# A nanobody against a Bacteroidales nucleotidyltransferase domain

An aspartate on one of the target's helices sits amid a cluster of nanobody side chains, some aromatic and some polar. The target is a polymerase beta nucleotidyltransferase domain-containing protein from Bacteroidales, and the site runs from this helix across to the neighbouring strands. All structures and binding effects described here are computed, and only experiment could confirm them.

Target sequence: MPYGLTDIELQKLNEVFAANGRIEKVILYGSRAKGNFKPFSDVDITLVGPSLSREDYHLILQEIDDLLLPYRFDISLYHSLKNPDLIDHIDRRGIEIYRR

Starting nanobody: QVQLVESGGGSVQAGGSLRLSCAASGRTSGLFFMAWFRQAPGKERENVAVINLLADRTYYAESVKGRFTISRDNAKNTVYLQMNSLKPEDTAVYYCAADNRFDGDISEPSRYQYWGQGTQVTVSS

Backbone model:
């Protein structure tokens, strides 16, 4: 189970991402990317796509929530991130889980 | 594929400056990071500086912080390394590298899929 997610769960997520042509990549970070996660750890992901709008973001959040997966997702737009420590972590330790 | 070509290396006295260039060509739109590495004789290749192409965010090795600046020309797919206050310890072959997978530590050579052939920098005391 890569990153503590089943292949089916990853496939469902990737189908949501693929439905939006403005998503160029999706980067996993945090404990699941580092391999030190617990079963109930958040799924920390950031969406890469300079053309992604606030409306795109909200629709994607809704579509992921509608999958009814047994995880809490922490989802952000990469180009909107402001915390330098978080950006540093993503840049250094992030893992691509989807590419358009 | 991506091709990287370095230029701007040479010999300079300690305290001097050099500016290295790395021209990227081919399928460059998918690159996430470009980086400079260096390798002195008998030493392992080490990261010098990294630039995040998505956000123009930069990272530096501690040994060069405040002296070197990595930057890019958005229009020309070119990344630069401005090297000021050069020391004999900066003598090395400098390599440009590029990453299109966003996987691994940005300071490690294994992160990068594309490499230039290198350019020699020699700093004499």
């Amino acid at each position: 189970m890569p990153y503590g997610l089943t292949d089916i769960e990853l496939q469902k997520l990737n189908e949501v991402f693929a439905a939006n042509g403005r998503i160029e990549k999706v980067i996993l970070y945090g404990s699941r990317a580092k391999g030190n996660f617990k079963p109930f750890s958040d799924v920390d992901i950031t969406l890469v796509g300079p053309s992604l709008s606030r409306e795109d973001y909200h629709l994607i959040l809704q579509e992921i929530d509608d999958l009814l997966l047994p995880y809490r997702f922490d989802i952000s737009l990469y180009h909107s991130l402001k915390n330098p420590d978080l950006i540093d972590h993503i840049d250094r330790r992030g893992i691509e889980i989807y590419r358009r | 594929q991506v091709q990287l070509v370095e230029s701007g290396g040479g010999s300079v006295q300690a305290g001097g400056s050099l500016r290295l260039s790395c021209a990227a060509s081919g399928r460059t739109s998918g690159l996430f990071f470009m980086a400079w590495f260096r390798q002195a004789p008998g030493k392992e290749r080490e990261n010098v500086a990294v630039i995040n192409l998505l956000a123009d965010r930069t990272y530096y090795a501690e040994s060069v912080k405040g002296r070197f600046t990595i930057s890019r020309d958005n229009a020309k797919n070119t990344v630069y390394l401005q090297m000021n206050s050069l020391k004999p310890e900066d003598t090395a072959v400098y390599y440009c590298a590029a990453d299109n997978r966003f996987d691994g530590d940005i300071s490690e050579p294994s992160r990068y899929q594309y490499w230039g052939q290198g350019t020699q920098v020699t700093v004499s005391s």

Residues are numbered sequentially along each chain, without an antibody numbering scheme. The aspartate is the target's Asp91. In the starting model, the binder's Asn52 and Tyr59 hydrogen-bond to it, Phe33 rests against it, and Arg111 bonds to its backbone. Each mutant below carries one substitution in the binder and is compared with the incumbent, the best design up to that point.

## CDR3 between helix and strands

Changing phenylalanine 102 to proline should make binding weaker. This CDR3 phenylalanine lies against the target's Ile27, Ile90, Asp91 and Gly94, and its backbone hydrogen-bonds to that of Glu96. Proline lacks both the aromatic ring and a backbone NH, and it constrains the loop. Any of these could matter, but the mutant yields no reliable model of the complex to distinguish them.

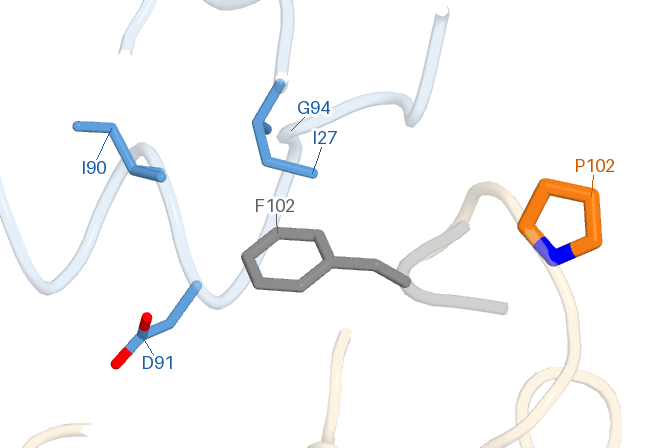
Phenylalanine 102 to proline, laid onto the earlier pose near Ile27, Ile90, Asp91 and Gly94, with the old side chain gray, the new one orange and target residues blue. Only one of the repeated predictions is pictured each time, with dashes for its possible hydrogen bonds; a bond that most other predictions lack is treated as absent in the text.

Predicted affinity following the substitution of phenylalanine 102 to tryptophan turns out higher. The larger ring keeps the target's Ile27, Ile90 and Asp91 and reaches Val48 and Tyr78, while the backbone bond to Glu96 persists. Tryptophan also has a ring NH, and a hydrogen bond appears to the backbone of Ile90. It seems to fill a greasy hollow while satisfying a polar group in the wall. This mutant becomes the incumbent.

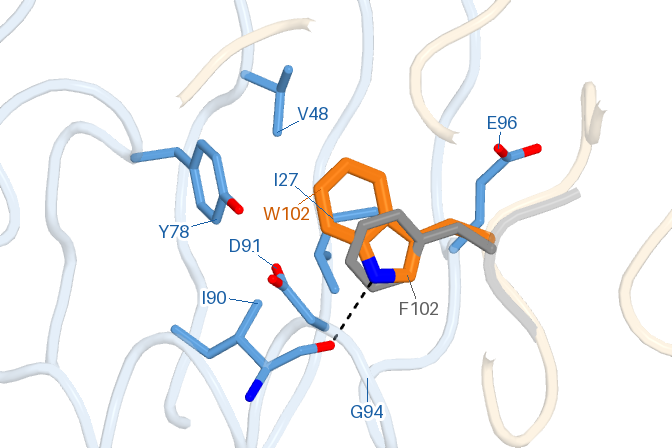
Phenylalanine 102 to tryptophan, with the target's Ile27, Val48, Tyr78, Ile90, Asp91, Gly94 and Glu96.

For the serine 107 to aspartate mutant, computed affinity stays about level. The CDR3 serine only grazes the target's Arg92, and the aspartate, despite its complementary charge, finds no lasting partner. New polar contacts elsewhere, including a salt bridge from the binder's Arg57 to the target's Asp88, bring no net gain. Serine stays.

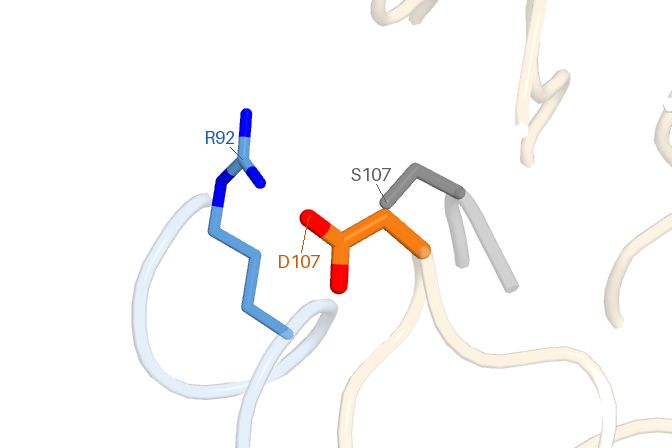
Serine 107 to aspartate, beside the target's Arg92.

With glycine 104 changed to aspartate, the binder's hold is expected to loosen greatly. The CDR3 glycine sits just within reach of the target's Asp91, Arg92 and Gly94, and the mutant cannot be placed on the target with confidence. There may be no room for a side chain, particularly an acidic one near Asp91, or the loop may need glycine's flexibility.

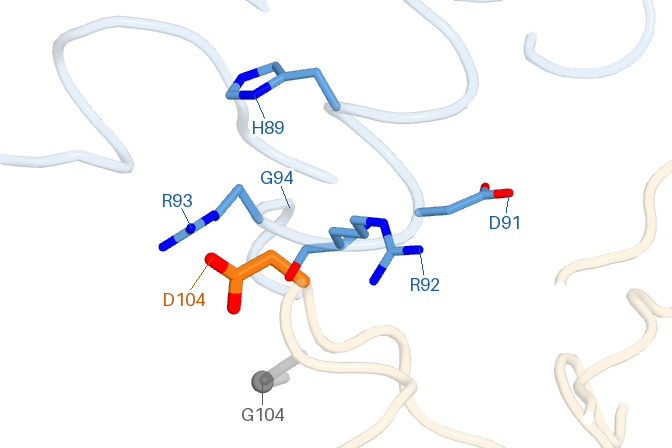
Glycine 104 to aspartate, laid onto the earlier pose near the target's His89, Asp91, Arg92, Arg93 and Gly94.

## The surface around Tyr78

If alanine 55 is changed to leucine, the binder is predicted to bind more strongly. In CDR2, the alanine's methyl group scarcely reaches the target's Tyr78, whereas leucine settles against both Tyr78 and Ile87. Covering this nonpolar surface probably accounts for the gain, which comes even though the binder's Trp102 loses its backbone bond to Glu96. Leu55 joins Trp102 in the new incumbent.

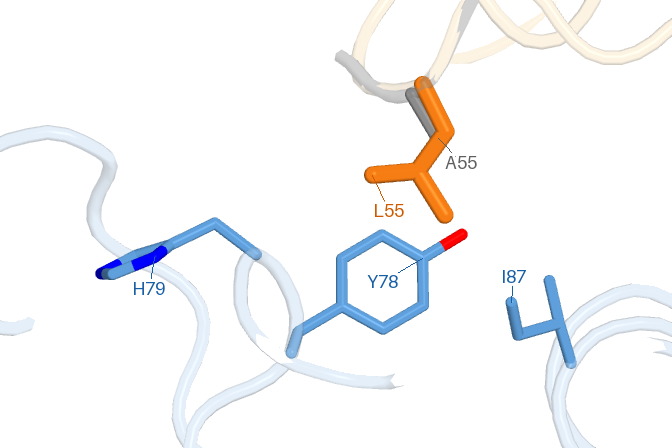
Alanine 55 to leucine, with the target's Tyr78, His79 and Ile87.

Reverting tryptophan 102 to phenylalanine should make binding weaker. Phenylalanine touches most of the same target residues, now including Tyr78, and recovers the backbone bond to Glu96. It gives up Val48 and the hydrogen bond to Ile90, however. Both comparisons of these rings suggest that tryptophan's reach and hydrogen bonding are worth having, although they cannot separate the two effects. Trp102 is retained.

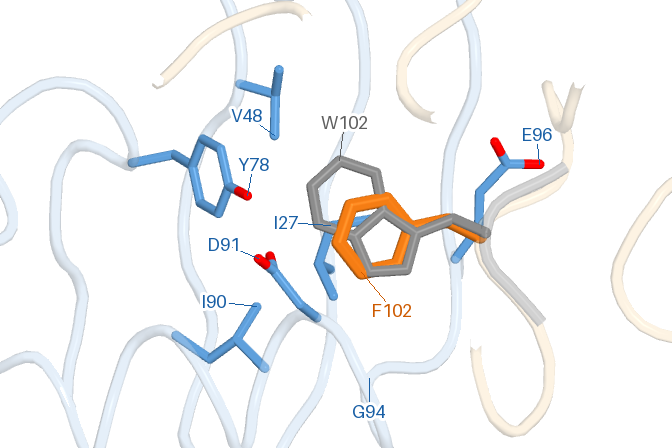
Tryptophan 102 to phenylalanine, with the target's Ile27, Val48, Tyr78, Ile90, Asp91, Gly94 and Glu96.

## Polar partners of Asp91

Computed affinity following the substitution of arginine 111 to asparagine turns out much lower. The CDR3 arginine donates a hydrogen bond to the backbone of the target's Asp91. Asparagine can also donate hydrogen bonds, but it is short and uncharged, and it keeps no consistent contact with the target.

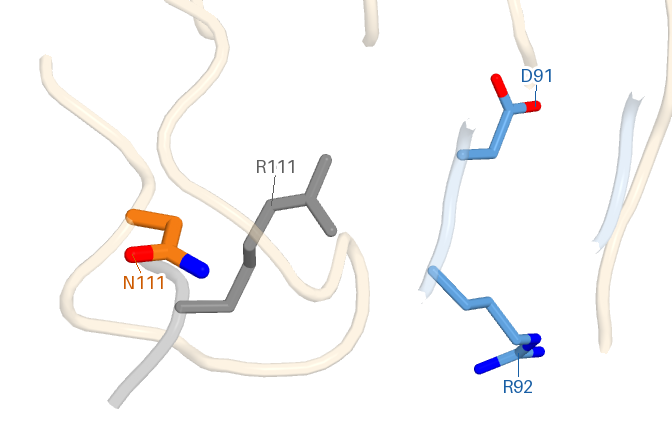
Arginine 111 to asparagine, near the target's Asp91 and Arg92.

For the arginine 111 to lysine mutant, predicted affinity falls sharply. Lysine preserves the charge and much of the length, yet it too loses the bond to Asp91. Gains elsewhere, between the binder's Leu54 and the target's Pro50 and between Trp102 and the target's Glu96, do not compensate. Positive charge alone appears insufficient, and the position probably needs the reach and geometry of arginine's guanidinium group.

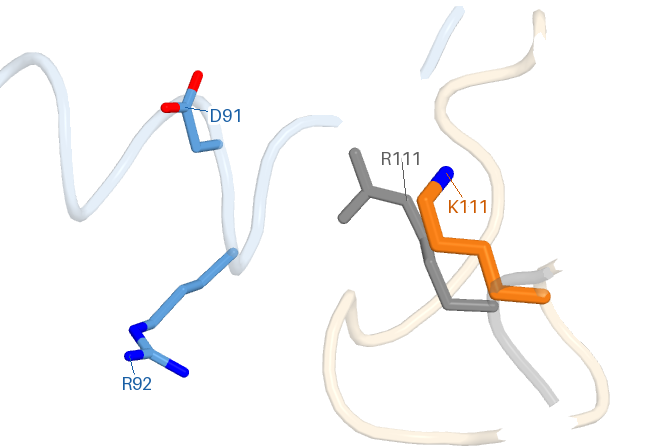
Arginine 111 to lysine, near the target's Asp91 and Arg92.

With asparagine 52 changed to tyrosine, the modelled hold loosens greatly. The small CDR2 amide bridges the target's Tyr78 and Asp91 through hydrogen bonds. A tyrosine ring probably cannot fit the same space or reproduce that bridge, though the mutant gives no dependable pose in which to check. The incumbent keeps both Asn52 and Arg111.

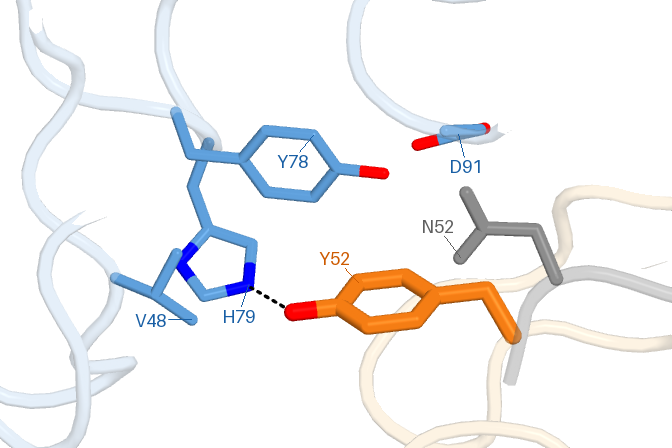
Asparagine 52 to tyrosine, with the target's Val48, Tyr78, His79 and Asp91.

## The charged strands

If asparagine 100 is changed to aspartate, the binder is expected to bind about as strongly. The CDR3 asparagine only brushes the target's Lys25 and Arg99. An acid might seem well suited to these neighbours, but the mutant's hydrogen bond to Arg99 comes from its backbone, and no salt bridge forms. The substitution is not kept.

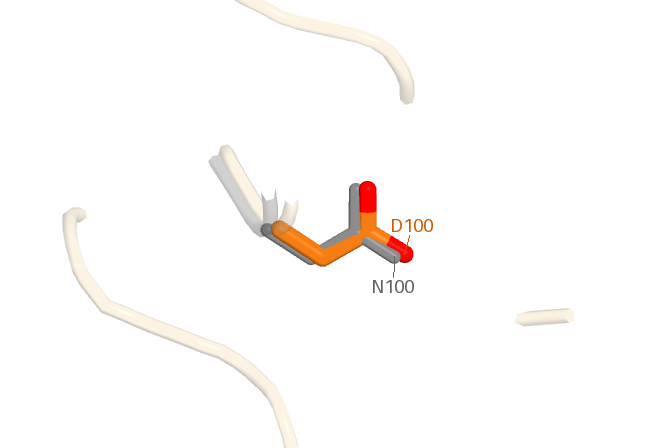
Asparagine 100 to aspartate, with no target residue close enough to be drawn.

Changing phenylalanine 32 to arginine should make little difference to binding. The CDR1 ring leans on the target's Lys25, whereas arginine forms a salt bridge with Glu24 and lies along Val48. The binder's Leu54 and Leu55 also reach the target's Pro50 and His79, respectively. The exchange may be even because a surface salt bridge often barely repays the cost of displacing water. Phe32 remains.

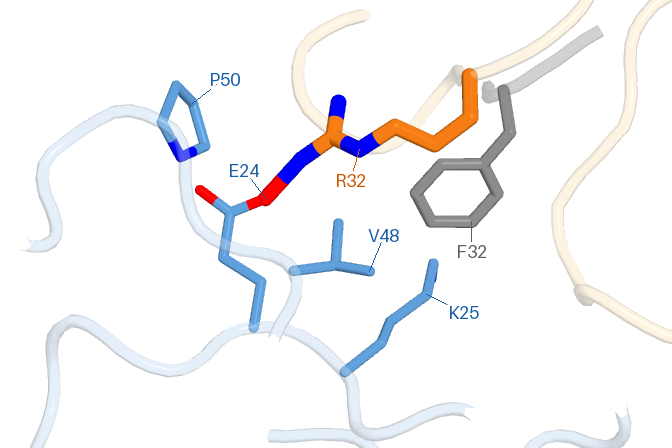
Phenylalanine 32 to arginine, with the target's Glu24, Lys25, Val48 and Pro50.

## CDR2 and the rim of the site

Predicted affinity following the substitution of tyrosine 59 to histidine turns out higher. The CDR2 tyrosine rests against the target's Asp88 and Asp91 and hydrogen-bonds to both, while the smaller histidine only skims Asp88 and Arg92. Meanwhile the binder's Phe32, Leu54 and Leu55 gain contact with the target's Glu24, Pro50 and His79, respectively. The binder may seat itself better, but similar leucine contacts brought no gain with Arg32, so the contacts leave this result largely unexplained. The incumbent now carries Leu55, His59 and Trp102.

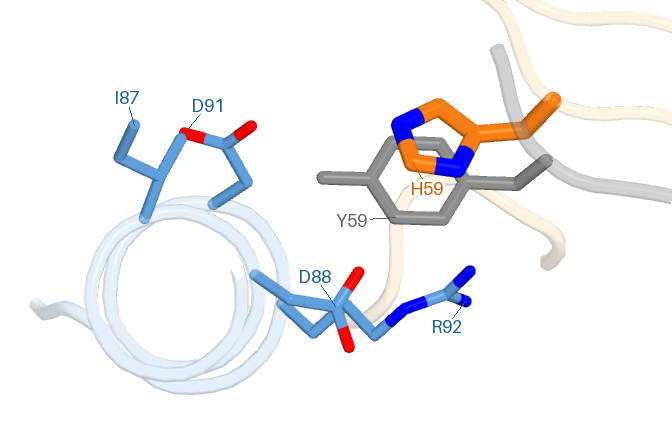
Tyrosine 59 to histidine, with the target's Ile87, Asp88, Asp91 and Arg92.

For the leucine 54 to methionine mutant, computed affinity stays about level. This CDR2 leucine covers the target's Pro50 and Tyr78, and methionine extends to Val48 and His79 as well. The extra contact may be offset by the cost of immobilising a more flexible chain. Leucine stays.

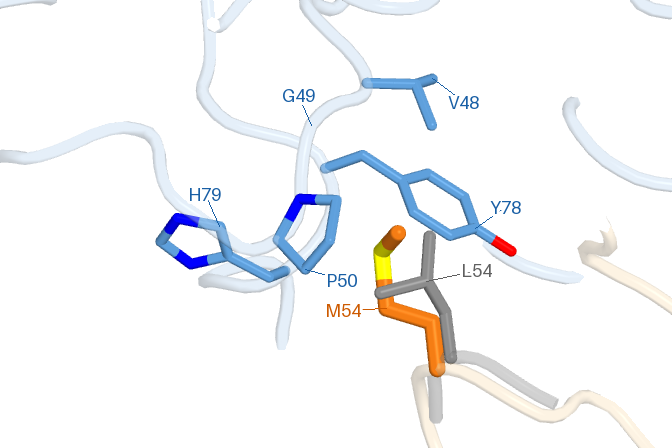
Leucine 54 to methionine, with the target's Val48, Gly49, Pro50, Tyr78 and His79.

With arginine 101 changed to histidine, the binder's hold is expected to remain much the same. The CDR3 arginine is only marginally in touch with the target's Glu96 and Arg99. Histidine lies against Arg99 and hydrogen-bonds to it, but this contact at the edge of the site apparently adds little, and it is not carried forward.

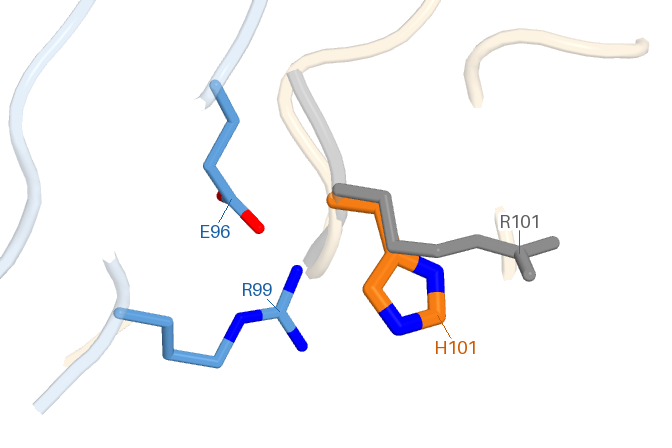
Arginine 101 to histidine, near the target's Glu96 and Arg99.

If phenylalanine 32 is changed to aspartate, the binder is predicted to bind about as strongly. The ring now spans the target's Glu24, Lys25 and Val48, and aspartate trades that spread for a salt bridge with Lys25. The binder's Leu54, Asn100 and Trp102 lose contact with the target's Pro50, Lys25 and Val48, respectively. Position 32 thus tolerates a ring or either charge, perhaps because the target offers a partner for each. The incumbent stands.

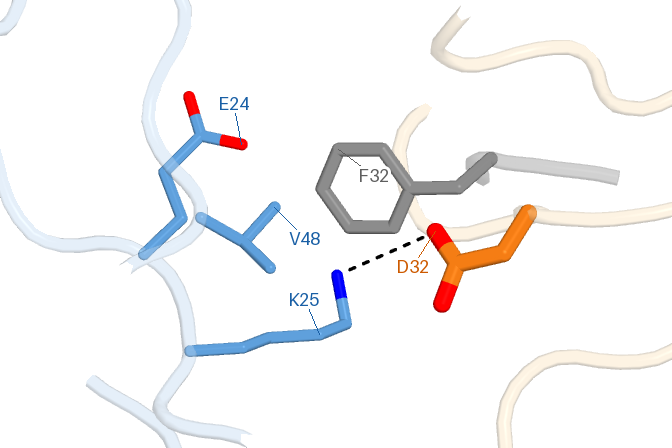
Phenylalanine 32 to aspartate, with the target's Glu24, Lys25 and Val48.

Changing leucine 55 to phenylalanine should make binding much weaker. Both side chains touch the target's Tyr78, His79 and Ile87, so the list of local partners does not explain the drop. Elsewhere, the binder's Phe32, Leu54 and Asp105 lose their packing against the target's Glu24, Pro50 and Arg92, respectively. The bulky, rigid ring may prop the binder out of position.

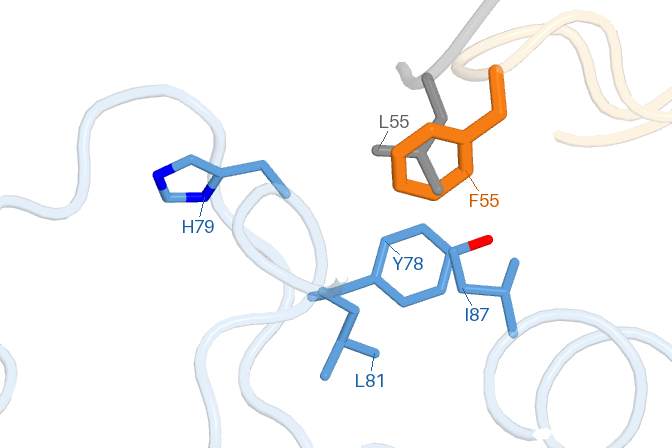
Leucine 55 to phenylalanine, with the target's Tyr78, His79, Leu81 and Ile87.

Computed affinity following the substitution of serine 107 to asparagine is essentially unchanged. Like serine, asparagine makes only glancing contact with the target's Arg92. The salt bridge from the binder's Arg57 to the target's Asp88 appears again, still without benefit. Position 107 seems indifferent among these small polar residues, and serine is kept.

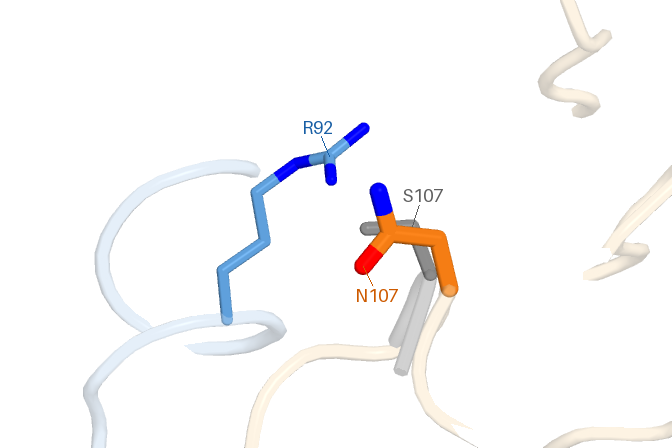
Serine 107 to asparagine, beside the target's Arg92.

For the leucine 55 to arginine mutant, predicted affinity falls steeply. Arginine still lies against the target's Tyr78 and Ile87 and adds hydrogen bonds to the backbone of Tyr78, His79 and Leu81. Yet the binder's Phe32 loses the target's Glu24 and Val48, and Leu54 loses Pro50. As with phenylalanine, an oversized side chain may disturb the fit, here with the possible added cost of partly burying a charge.

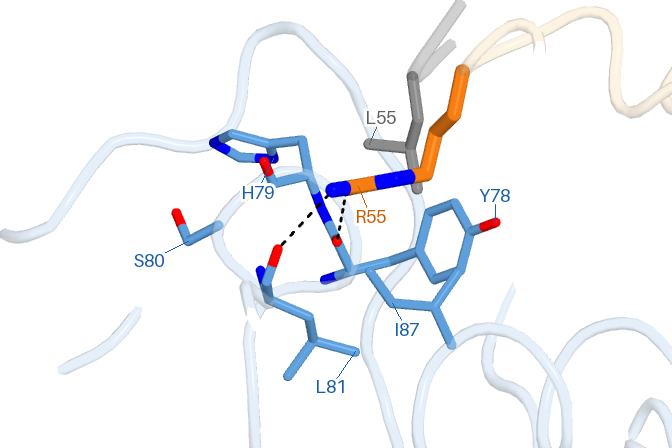
Leucine 55 to arginine, with the target's Tyr78, His79, Ser80, Leu81 and Ile87.

## The assembled interface

The best design overall carries alanine 55 to leucine, tyrosine 59 to histidine and phenylalanine 102 to tryptophan. It is predicted to bind far better than the starting nanobody, and its interface is modelled with confidence.

Final nanobody: QVQLVESGGGSVQAGGSLRLSCAASGRTSGLFFMAWFRQAPGKERENVAVINLLLDRTHYAESVKGRFTISRDNAKNTVYLQMNSLKPEDTAVYYCAADNRWDGDISEPSRYQYWGQGTQVTVSS

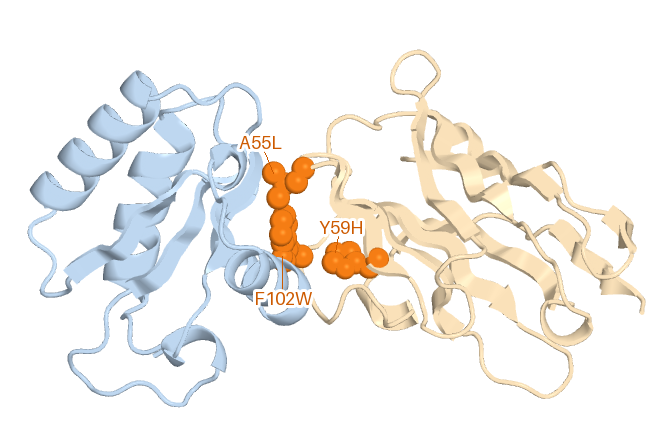
The whole final complex, with the target pale blue, the binder pale orange and the side chains that differ from the start shown as orange spheres.

## What the target asks of a binder

The predictions favor well-fitted nonpolar side chains around a precise polar core. Binder position 102 does best with tryptophan, which spans the target's Ile27, Val48, Tyr78 and Ile90 and bonds to the Ile90 backbone. Position 55 does best with leucine against Tyr78, His79 and Ile87, where alanine appears too small and phenylalanine and arginine too large. Around the target's Asp91, the models favor keeping the binder's Asn52, Gly104 and Arg111, and they prefer histidine to tyrosine at 59 for uncertain reasons.

Binder positions 32, 54, 100, 101 and 107 tolerate the alternatives tried, but extra contacts there bring no predicted gain. The substitutions to avoid are proline at 102, aspartate at 104, tyrosine at 52, phenylalanine or arginine at 55, and asparagine or even lysine at 111.